Nanobody substitutions against outer envelope pore protein 21B

The target is chloroplastic outer envelope pore protein 21B from Brassicaceae.

Target sequence: METSLRYATNSRSLKIHAKEKFPVNSKTRLQLHGELDTGAGVPSYFCAMIRHFFHEASTSLGVGLHYDKREKLRCLVRGKKKFPVITDEVVTFNIKGRCDFDQDFVQRNAKGAAEFDWNIWKFQKDQDVRLRIGYEMFEKVPYLQIRENNWTFNTNLKGKWNVRFDL

Starting nanobody, numbered sequentially rather than by an antibody scheme: DVQLVESGGGLVQPGGSLRLSCAASESFFKYYLWAWYRQGPGEQRELVAVIRSLGTAEYADSVKGRFTISRDNAKNMVYLLMSNLRPEDTAVYYCNRRRDAPWGQGTQVTVSS

Predicted starting complex, target first:
């Protein structure tokens, strides 16, 4: 089980995130995840996804169900693809997309992004730093991520940010 | 995302040898560096060895001269040959990139007399 602590400007509460991944076969994985809001002491959301990996194309596609108390049940579809630009993951290019549908299968949201990752790794100290710069195409918003080992900071040009610590 | 399967662990006496294997389901395997990590009881996961795309290897000081990392780009395999094993090498061993891939289940190595 993978767990993390998360804090975001829009919620202003500490959240505990948990994720578990179950291999269905060598190319397909069931993924469950959700969050607990420590301020309210109740679950914020739950998500179940089936992801299929096309390893020869470095592509994954997923379908799943997302539930939270505000927007209720949603069906989601997402895809990701990664390209090495400079070997040893010094620079990689990523594309990703996601569509959310309500219970009547009407599209309620769409996201698409392209991002570059610059990675710096100091073997002797086991220090792994990532700078990610991306652009979300539907809302037309540039975004930035800085990760150092277990710490992740995300921000965008609309003044939203969050911090994550992987336990 | 890549899928990582570690194998080759077991119980061995001090001074013994083991060869760990990692199968990586990754189409860009030859362009990535690959690494071995280990986690002892109650300890944080630590980096043991790395092998870069061009074949250069680096090792943690605690294992230099005893461990050898290698890769087979045709089979998408990473190996760790461990020699002259000590009780402090007892841990679950994991392969990964720069912590970018989901961790596998790992393979247990136990060194005891």
């Amino acid at each position: 089980m993978e767990t993390s602590l998360r804090y975001a400007t829009n919620s202003r509460s500490l959240k505990i995130h948990a994720k578990e991944k179950f291999p269905v076969n060598s190319k397909t994985r069931l993924q469950l995840h959700g969050e607990l809001d420590t301020g309210a002491g109740v679950p914020s959301y739950f998500c179940a996804m089936i992801r299929h990996f096309f390893h020869e194309a470095s592509t994954s596609l997923g379908v799943g169900l997302h539930y939270d108390k505000r927007e209720k049940l949603r069906c989601l579809v997402r895809g990701k693809k990664k390209f090495p630009v400079i070997t040893d993951e010094v620079v990689t290019f990523n594309i990703k997309g996601r569509c959310d549908f309500d219970q009547d299968f009407v599209q309620r949201n769409a996201k698409g992004a392209a991002e570059f990752d610059w990675n710096i790794w100091k073997f002797q100290k086991d220090q792994d730093v990532r700078l990610r710069i991306g652009y979300e195409m539907f809302e037309k918003v540039p975004y930035l991520q800085i990760r150092e080992n277990n710490w992740t900071f995300n921000t965008n040009l609309k003044g939203k940010w969050n911090v994550r610590f992987d336990l | 995302d890549v899928q990582l399967v570690e194998s080759g662990g077991g119980l061995v006496q001090p001074g013994g040898s083991l060869r760990l294997s990692c199968a990586a389901s990754e189409s860009f395997f030859k362009y990535y560096l690959w690494a071995w990590y280990r986690q002892g009881p109650g300890e944080q996961r630590e980096l043991v060895a790395v092998i870069r795309s061009l074949g250069t290897a680096e090792y943690a000081d605690s294992v230099k001269g005893r461990f050898t990392i290698s890769r087979d780009n045709a089979k998408n395999m990473v190996y760790l040959l461990m020699s002259n094993l000590r009780p402090e090498d007892t841990a679950v061993y994991y392969c990964n990139r720069r912590r970018d891939a989901p961790w596998g289940q790992g393979t247990q190595v136990t060194v005891s007399s």

All structures and outcomes here are computed predictions, and none has been checked by experiment.

1. R52G, S53A and D100R together lower predicted affinity. In the starting binder, Arg52 and Ser53 engage target Asp88, and Asp100 forms a salt bridge with target Lys82. Removing those side chains plausibly costs attraction, but the candidate cannot be placed reliably, so its contacts are unknown. The starting design remains the current lead.

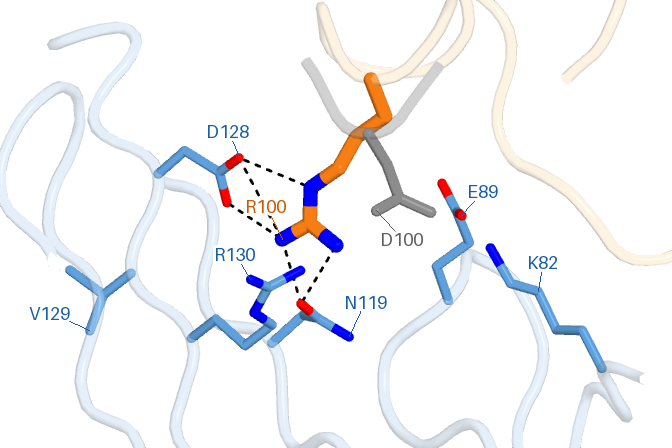
D100R near target Lys82, Glu89 and Arg130, with the old side chain gray, the new one orange and target residues blue. Only one of the repeated predictions is pictured each time, with dashes for its possible hydrogen bonds; only those that persist from model to model count as bonds in the text.

2. With S27G and L33Q, predicted affinity rises. Binder Gly27 keeps the backbone hydrogen bond to target His55 while giving up serine's other contacts. Binder Gln33 preserves leucine's contacts with target Asp88 and Trp121, and adds a hydrogen bond to Glu89. An amide may suit this acidic patch better, though the two substitutions cannot be separated. This candidate becomes the current lead.

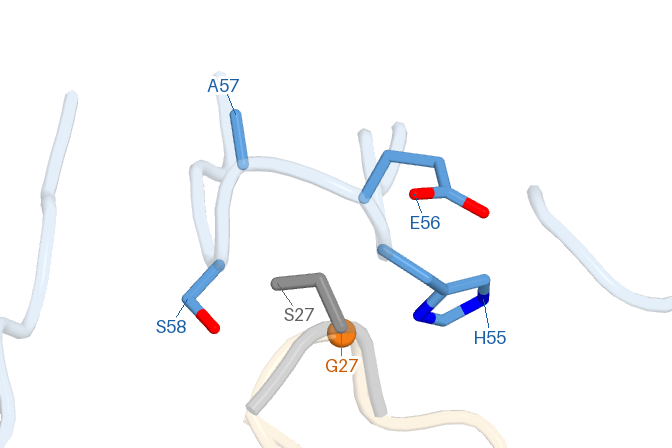
S27G beside target His55, Glu56 and Ser58.

3. G27A, Y32Q and R98M are predicted to weaken binding greatly, and are dropped. In the current lead, Tyr32 rests against target Glu89, while Arg98 hydrogen-bonds to target Asn119 and pairs with Asp128. Methionine can replace neither polar interaction, which is one possible reason that no dependable complex emerges.

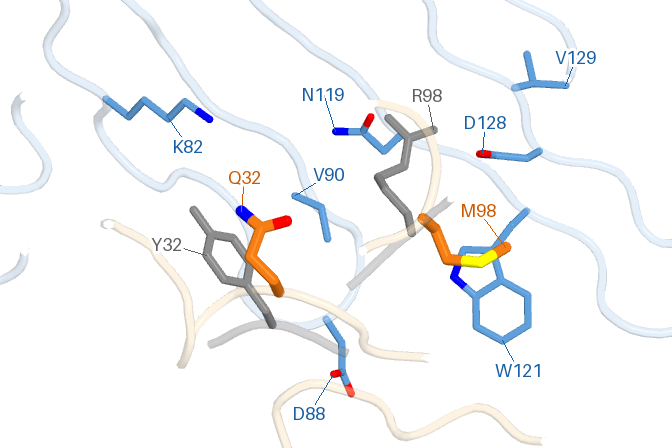
R98M and Y32Q among target Asp88, Asn119, Trp121 and Asp128.

4. For G27P with R99G, predicted affinity falls sharply, and the current lead stands. The binding geometry is uncertain. Proline could distort the binder backbone next to target His55, and glycine cannot retain the salt bridge from binder Arg99 to target Asp126.

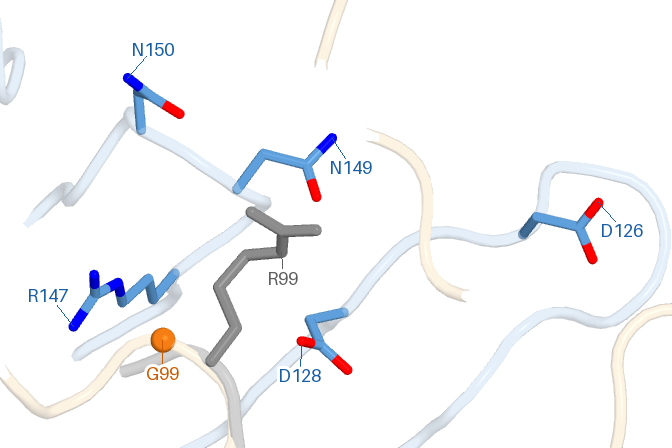
R99G near target Asp126, Asp128 and Asn149.

5. The combination of G27S, Y59Q and R98A is computed to be strongly unfavorable and is not kept. No reliable placement is found. Serine at binder position 27 allowed a complex at the start, and binder Tyr59 only grazes the target, so suspicion falls mainly on losing Arg98's bonds to target Asn119 and Asp128.

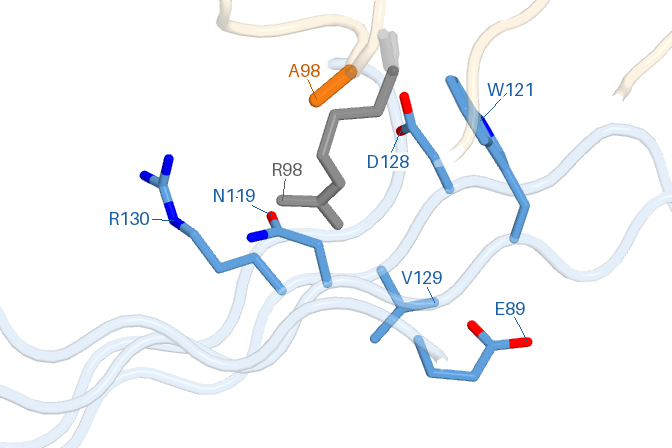
R98A with target Glu89, Asn119 and Asp128.

6. With Q33A, S53A and R99H, predicted affinity is much lower. Both alanines keep backbone hydrogen bonds to target Asp88, but the side-chain bonds to Glu89 and Asp88 disappear. Binder His99 hydrogen-bonds to target Asp128, whereas arginine formed a salt bridge with Asp126. The new contacts apparently fail to repay these losses, and the current lead stays.

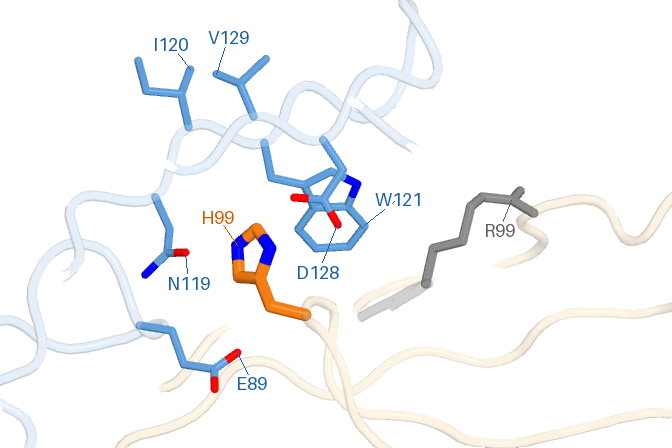
R99H near target Glu89, Asn119 and Asp128, with the old binder laid onto the new pose.

7. F28Y and D100H increase predicted affinity. Binder Tyr28 lies against target Ser58 and Pro84, as phenylalanine did. In the current lead, Asp100 pairs with target Arg130 and Arg147 but sits close to the like-charged Asp128. Histidine instead contacts target Asp128 and Arg147 and hydrogen-bonds to the Asn149 backbone, while binder Arg99 gains a bond to target Asn150. Less repulsion and added hydrogen bonding may outweigh the lost salt bridges. Both substitutions are carried forward.

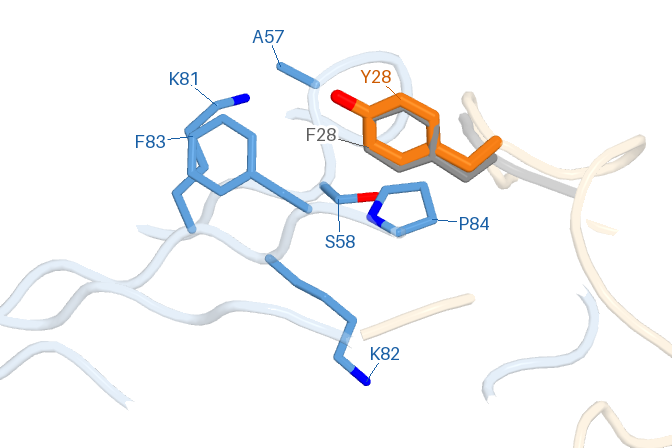
F28Y beside target Ser58, Lys82 and Pro84.

8. E26S, Y31F and Y32W are predicted to strengthen binding. Binder Trp32 reaches beyond target Glu89 to Lys82, Pro84 and Thr92, and Phe31 keeps tyrosine's contacts. Binder positions 26 and 33 lose hydrogen bonds to target Ser58 and Asp88, respectively, while binder Arg98 gains contact with target Trp121 and Arg99 bonds to target Asn149. With so much shifting, no single substitution earns the credit. All three enter the current lead.

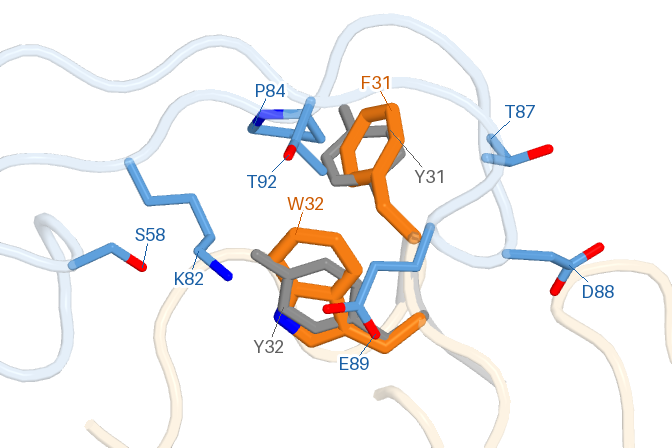
Y32W and Y31F among target Lys82, Pro84, Thr87 and Glu89.

9. The reversions F31Y and W32Y leave predicted affinity essentially unchanged. Binder Tyr32 contacts only target Glu89, but binder Gln33 recovers its backbone hydrogen bond to target Asp88. These changes may offset each other, and tryptophan's broader reach appears dispensable. The current lead keeps Phe31 and Trp32.

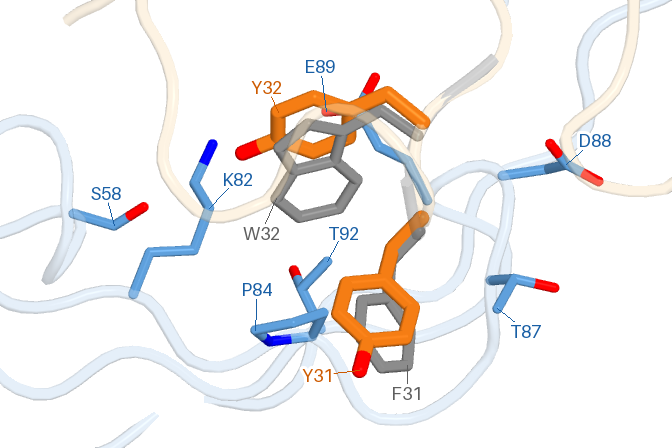
W32Y and F31Y with target Pro84, Thr87, Asp88 and Glu89.

10. G27H with R98W brings a large decrease in predicted affinity, and the pair is discarded. Binder Arg98 in the current lead bridges target Glu89 and Asp128. A bulky, neutral indole cannot supply that charge, and histidine may fit poorly at binder position 27, but there is no trustworthy structure to check either idea.

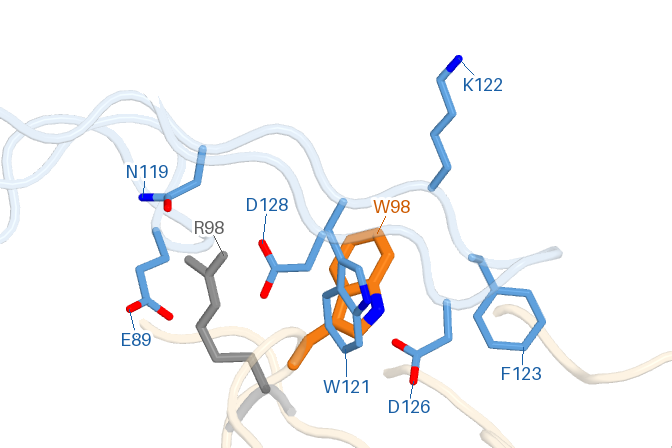
R98W near target Glu89, Trp121 and Asp128, with the variant laid onto the earlier design's pose.

11. After S53R, Y59Q and R97Y, predicted affinity falls steeply, so none is retained. The candidate has no well-defined binding mode. It replaces the small serine that hydrogen-bonds to target Asp88 and removes binder Arg97's salt bridge to target Glu89, either of which could matter.

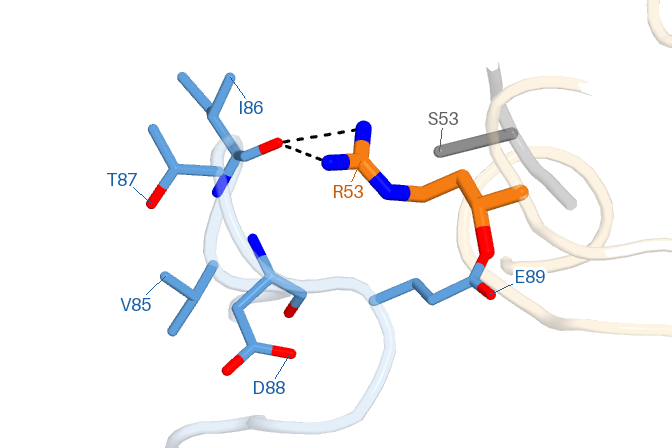
S53R beside target Thr87, Asp88 and Glu89.

12. R52I and Y59F are computed to be highly unfavorable, leaving the current lead in place. Binder Arg52 lies against target Asp88, whereas Tyr59 scarcely reaches target Phe123. A branched hydrophobic residue beside a carboxylate seems the likelier problem, although the new complex is too uncertain to inspect.

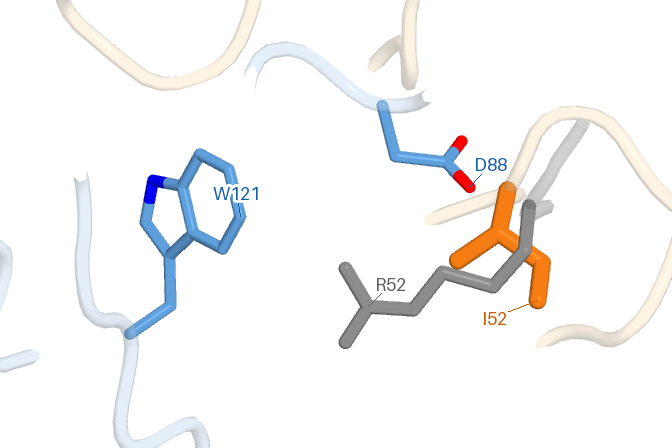
R52I with target Asp88 and Trp121.

13. R97K and R98K make predicted affinity far lower. The lysines preserve the salt bridges to target Glu89 and, from binder position 98, to Asp128, along with the hydrogen bond to Asn119. Close packing against target Glu89 and Asn119 is lost, suggesting that arginine's broad, flat guanidinium offers more than charge at one or both positions. The arginines stay.

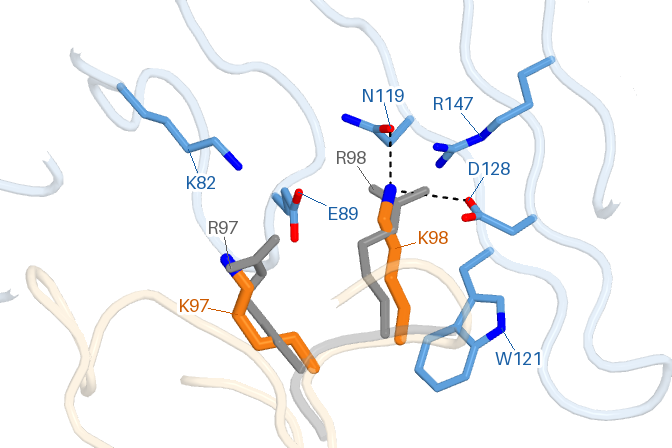
R98K and R97K among target Lys82, Glu89, Asn119 and Asp128.

14. G27D and V50T are predicted to weaken binding severely and are set aside. The candidate's placement is unresolved. Aspartate would bring negative charge near target Glu56, and threonine would put a hydroxyl where binder Val50 meets target Trp121 and Phe123. Either could contribute.

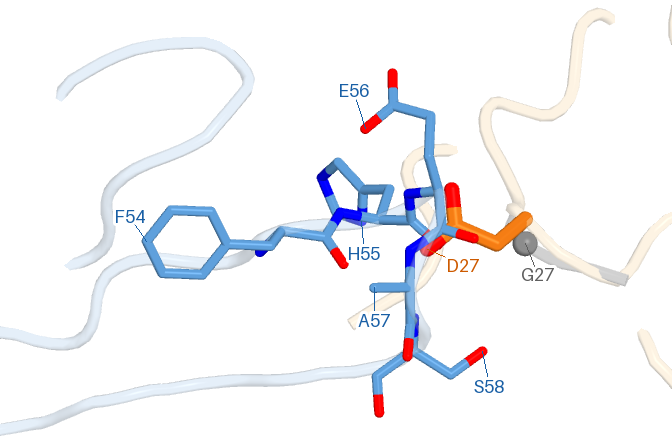
G27D near target His55, Glu56 and Ser58, with the variant laid onto the earlier design's pose.

15. With W32Y, A35S and A101G, predicted affinity is higher. Binder Tyr32 again contacts only target Glu89, and Gln33 regains its backbone bond to target Asp88. Binder Arg52 gains packing against target Trp121, and Arg98 shifts its packing from target Glu89 to Asp128. Binder Ser35 merely brushes Trp121 and Gly101 makes no persistent contact, so the substituted residues' own contacts do not explain the gain. This candidate becomes the current lead.

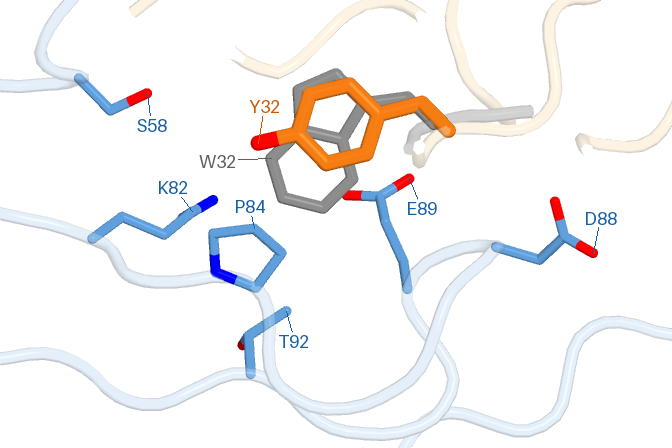
W32Y near target Lys82, Pro84 and Glu89.

16. S53D, Y59F and R98S decrease predicted affinity markedly. Binder Asp53 gains a hydrogen bond to target Thr87 but puts negative charge beside Asp88. Binder Ser98 hardly reaches target Asp128 and loses arginine's network, while Phe59 stays peripheral. Repulsion and lost salt bridges are both plausible causes, and the current lead is retained.

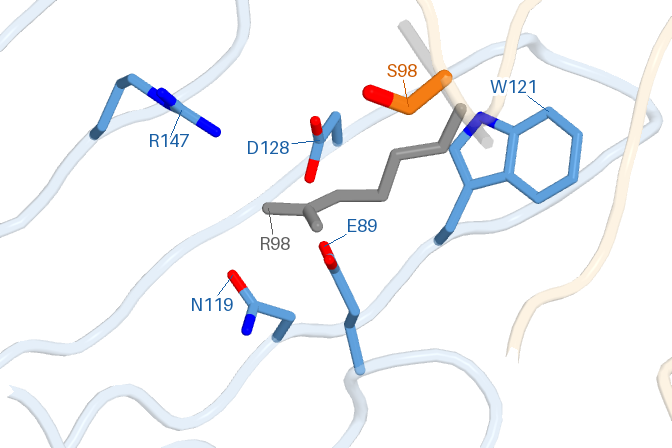
R98S with target Glu89, Asn119, Trp121 and Asp128.

The best design is candidate 15, with a confidently modelled interface and much higher predicted affinity than the start. It carries E26S, S27G, F28Y, Y31F, L33Q, A35S, D100H and A101G, with position 32 back at tyrosine.

Final sequence: DVQLVESGGGLVQPGGSLRLSCAASSGYFKFYQWSWYRQGPGEQRELVAVIRSLGTAEYADSVKGRFTISRDNAKNMVYLLMSNLRPEDTAVYYCNRRRHGPWGQGTQVTVSS

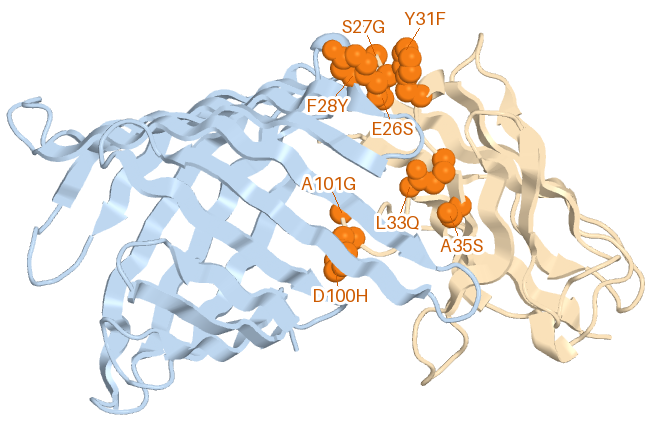
The whole final complex, with the target pale blue, the binder pale orange and side chains that differ from the start as orange spheres.

The predictions favor a binder that meets the target's acidic residues with arginines and hydrogen-bond donors. In the binder's CDR3, Arg97 pairs with target Glu89, Arg98 with Glu89 and Asp128, and Arg99 with Asp126. Histidine at binder position 100 appears to suit the mixed charges of target Asp128 and Arg147. Around target Asp88, the favored binder uses the Phe31 backbone, an amide at 33, arginine at 52 and a small hydroxyl at 53.

The favored designs also keep hydrophobic Leu47 and Val50 against target Trp121 and Phe123, aromatic rings at 28, 31 and 32 along the target stretch from Pro84 to Glu89, and glycine at 27. The predictions argue against replacing the CDR3 arginines, even with a pair of lysines, putting an acid or a branched hydrophobic residue at 53 or 52, respectively, and adding polarity at 50. Every candidate combines substitutions, so these preferences for individual positions remain inferences.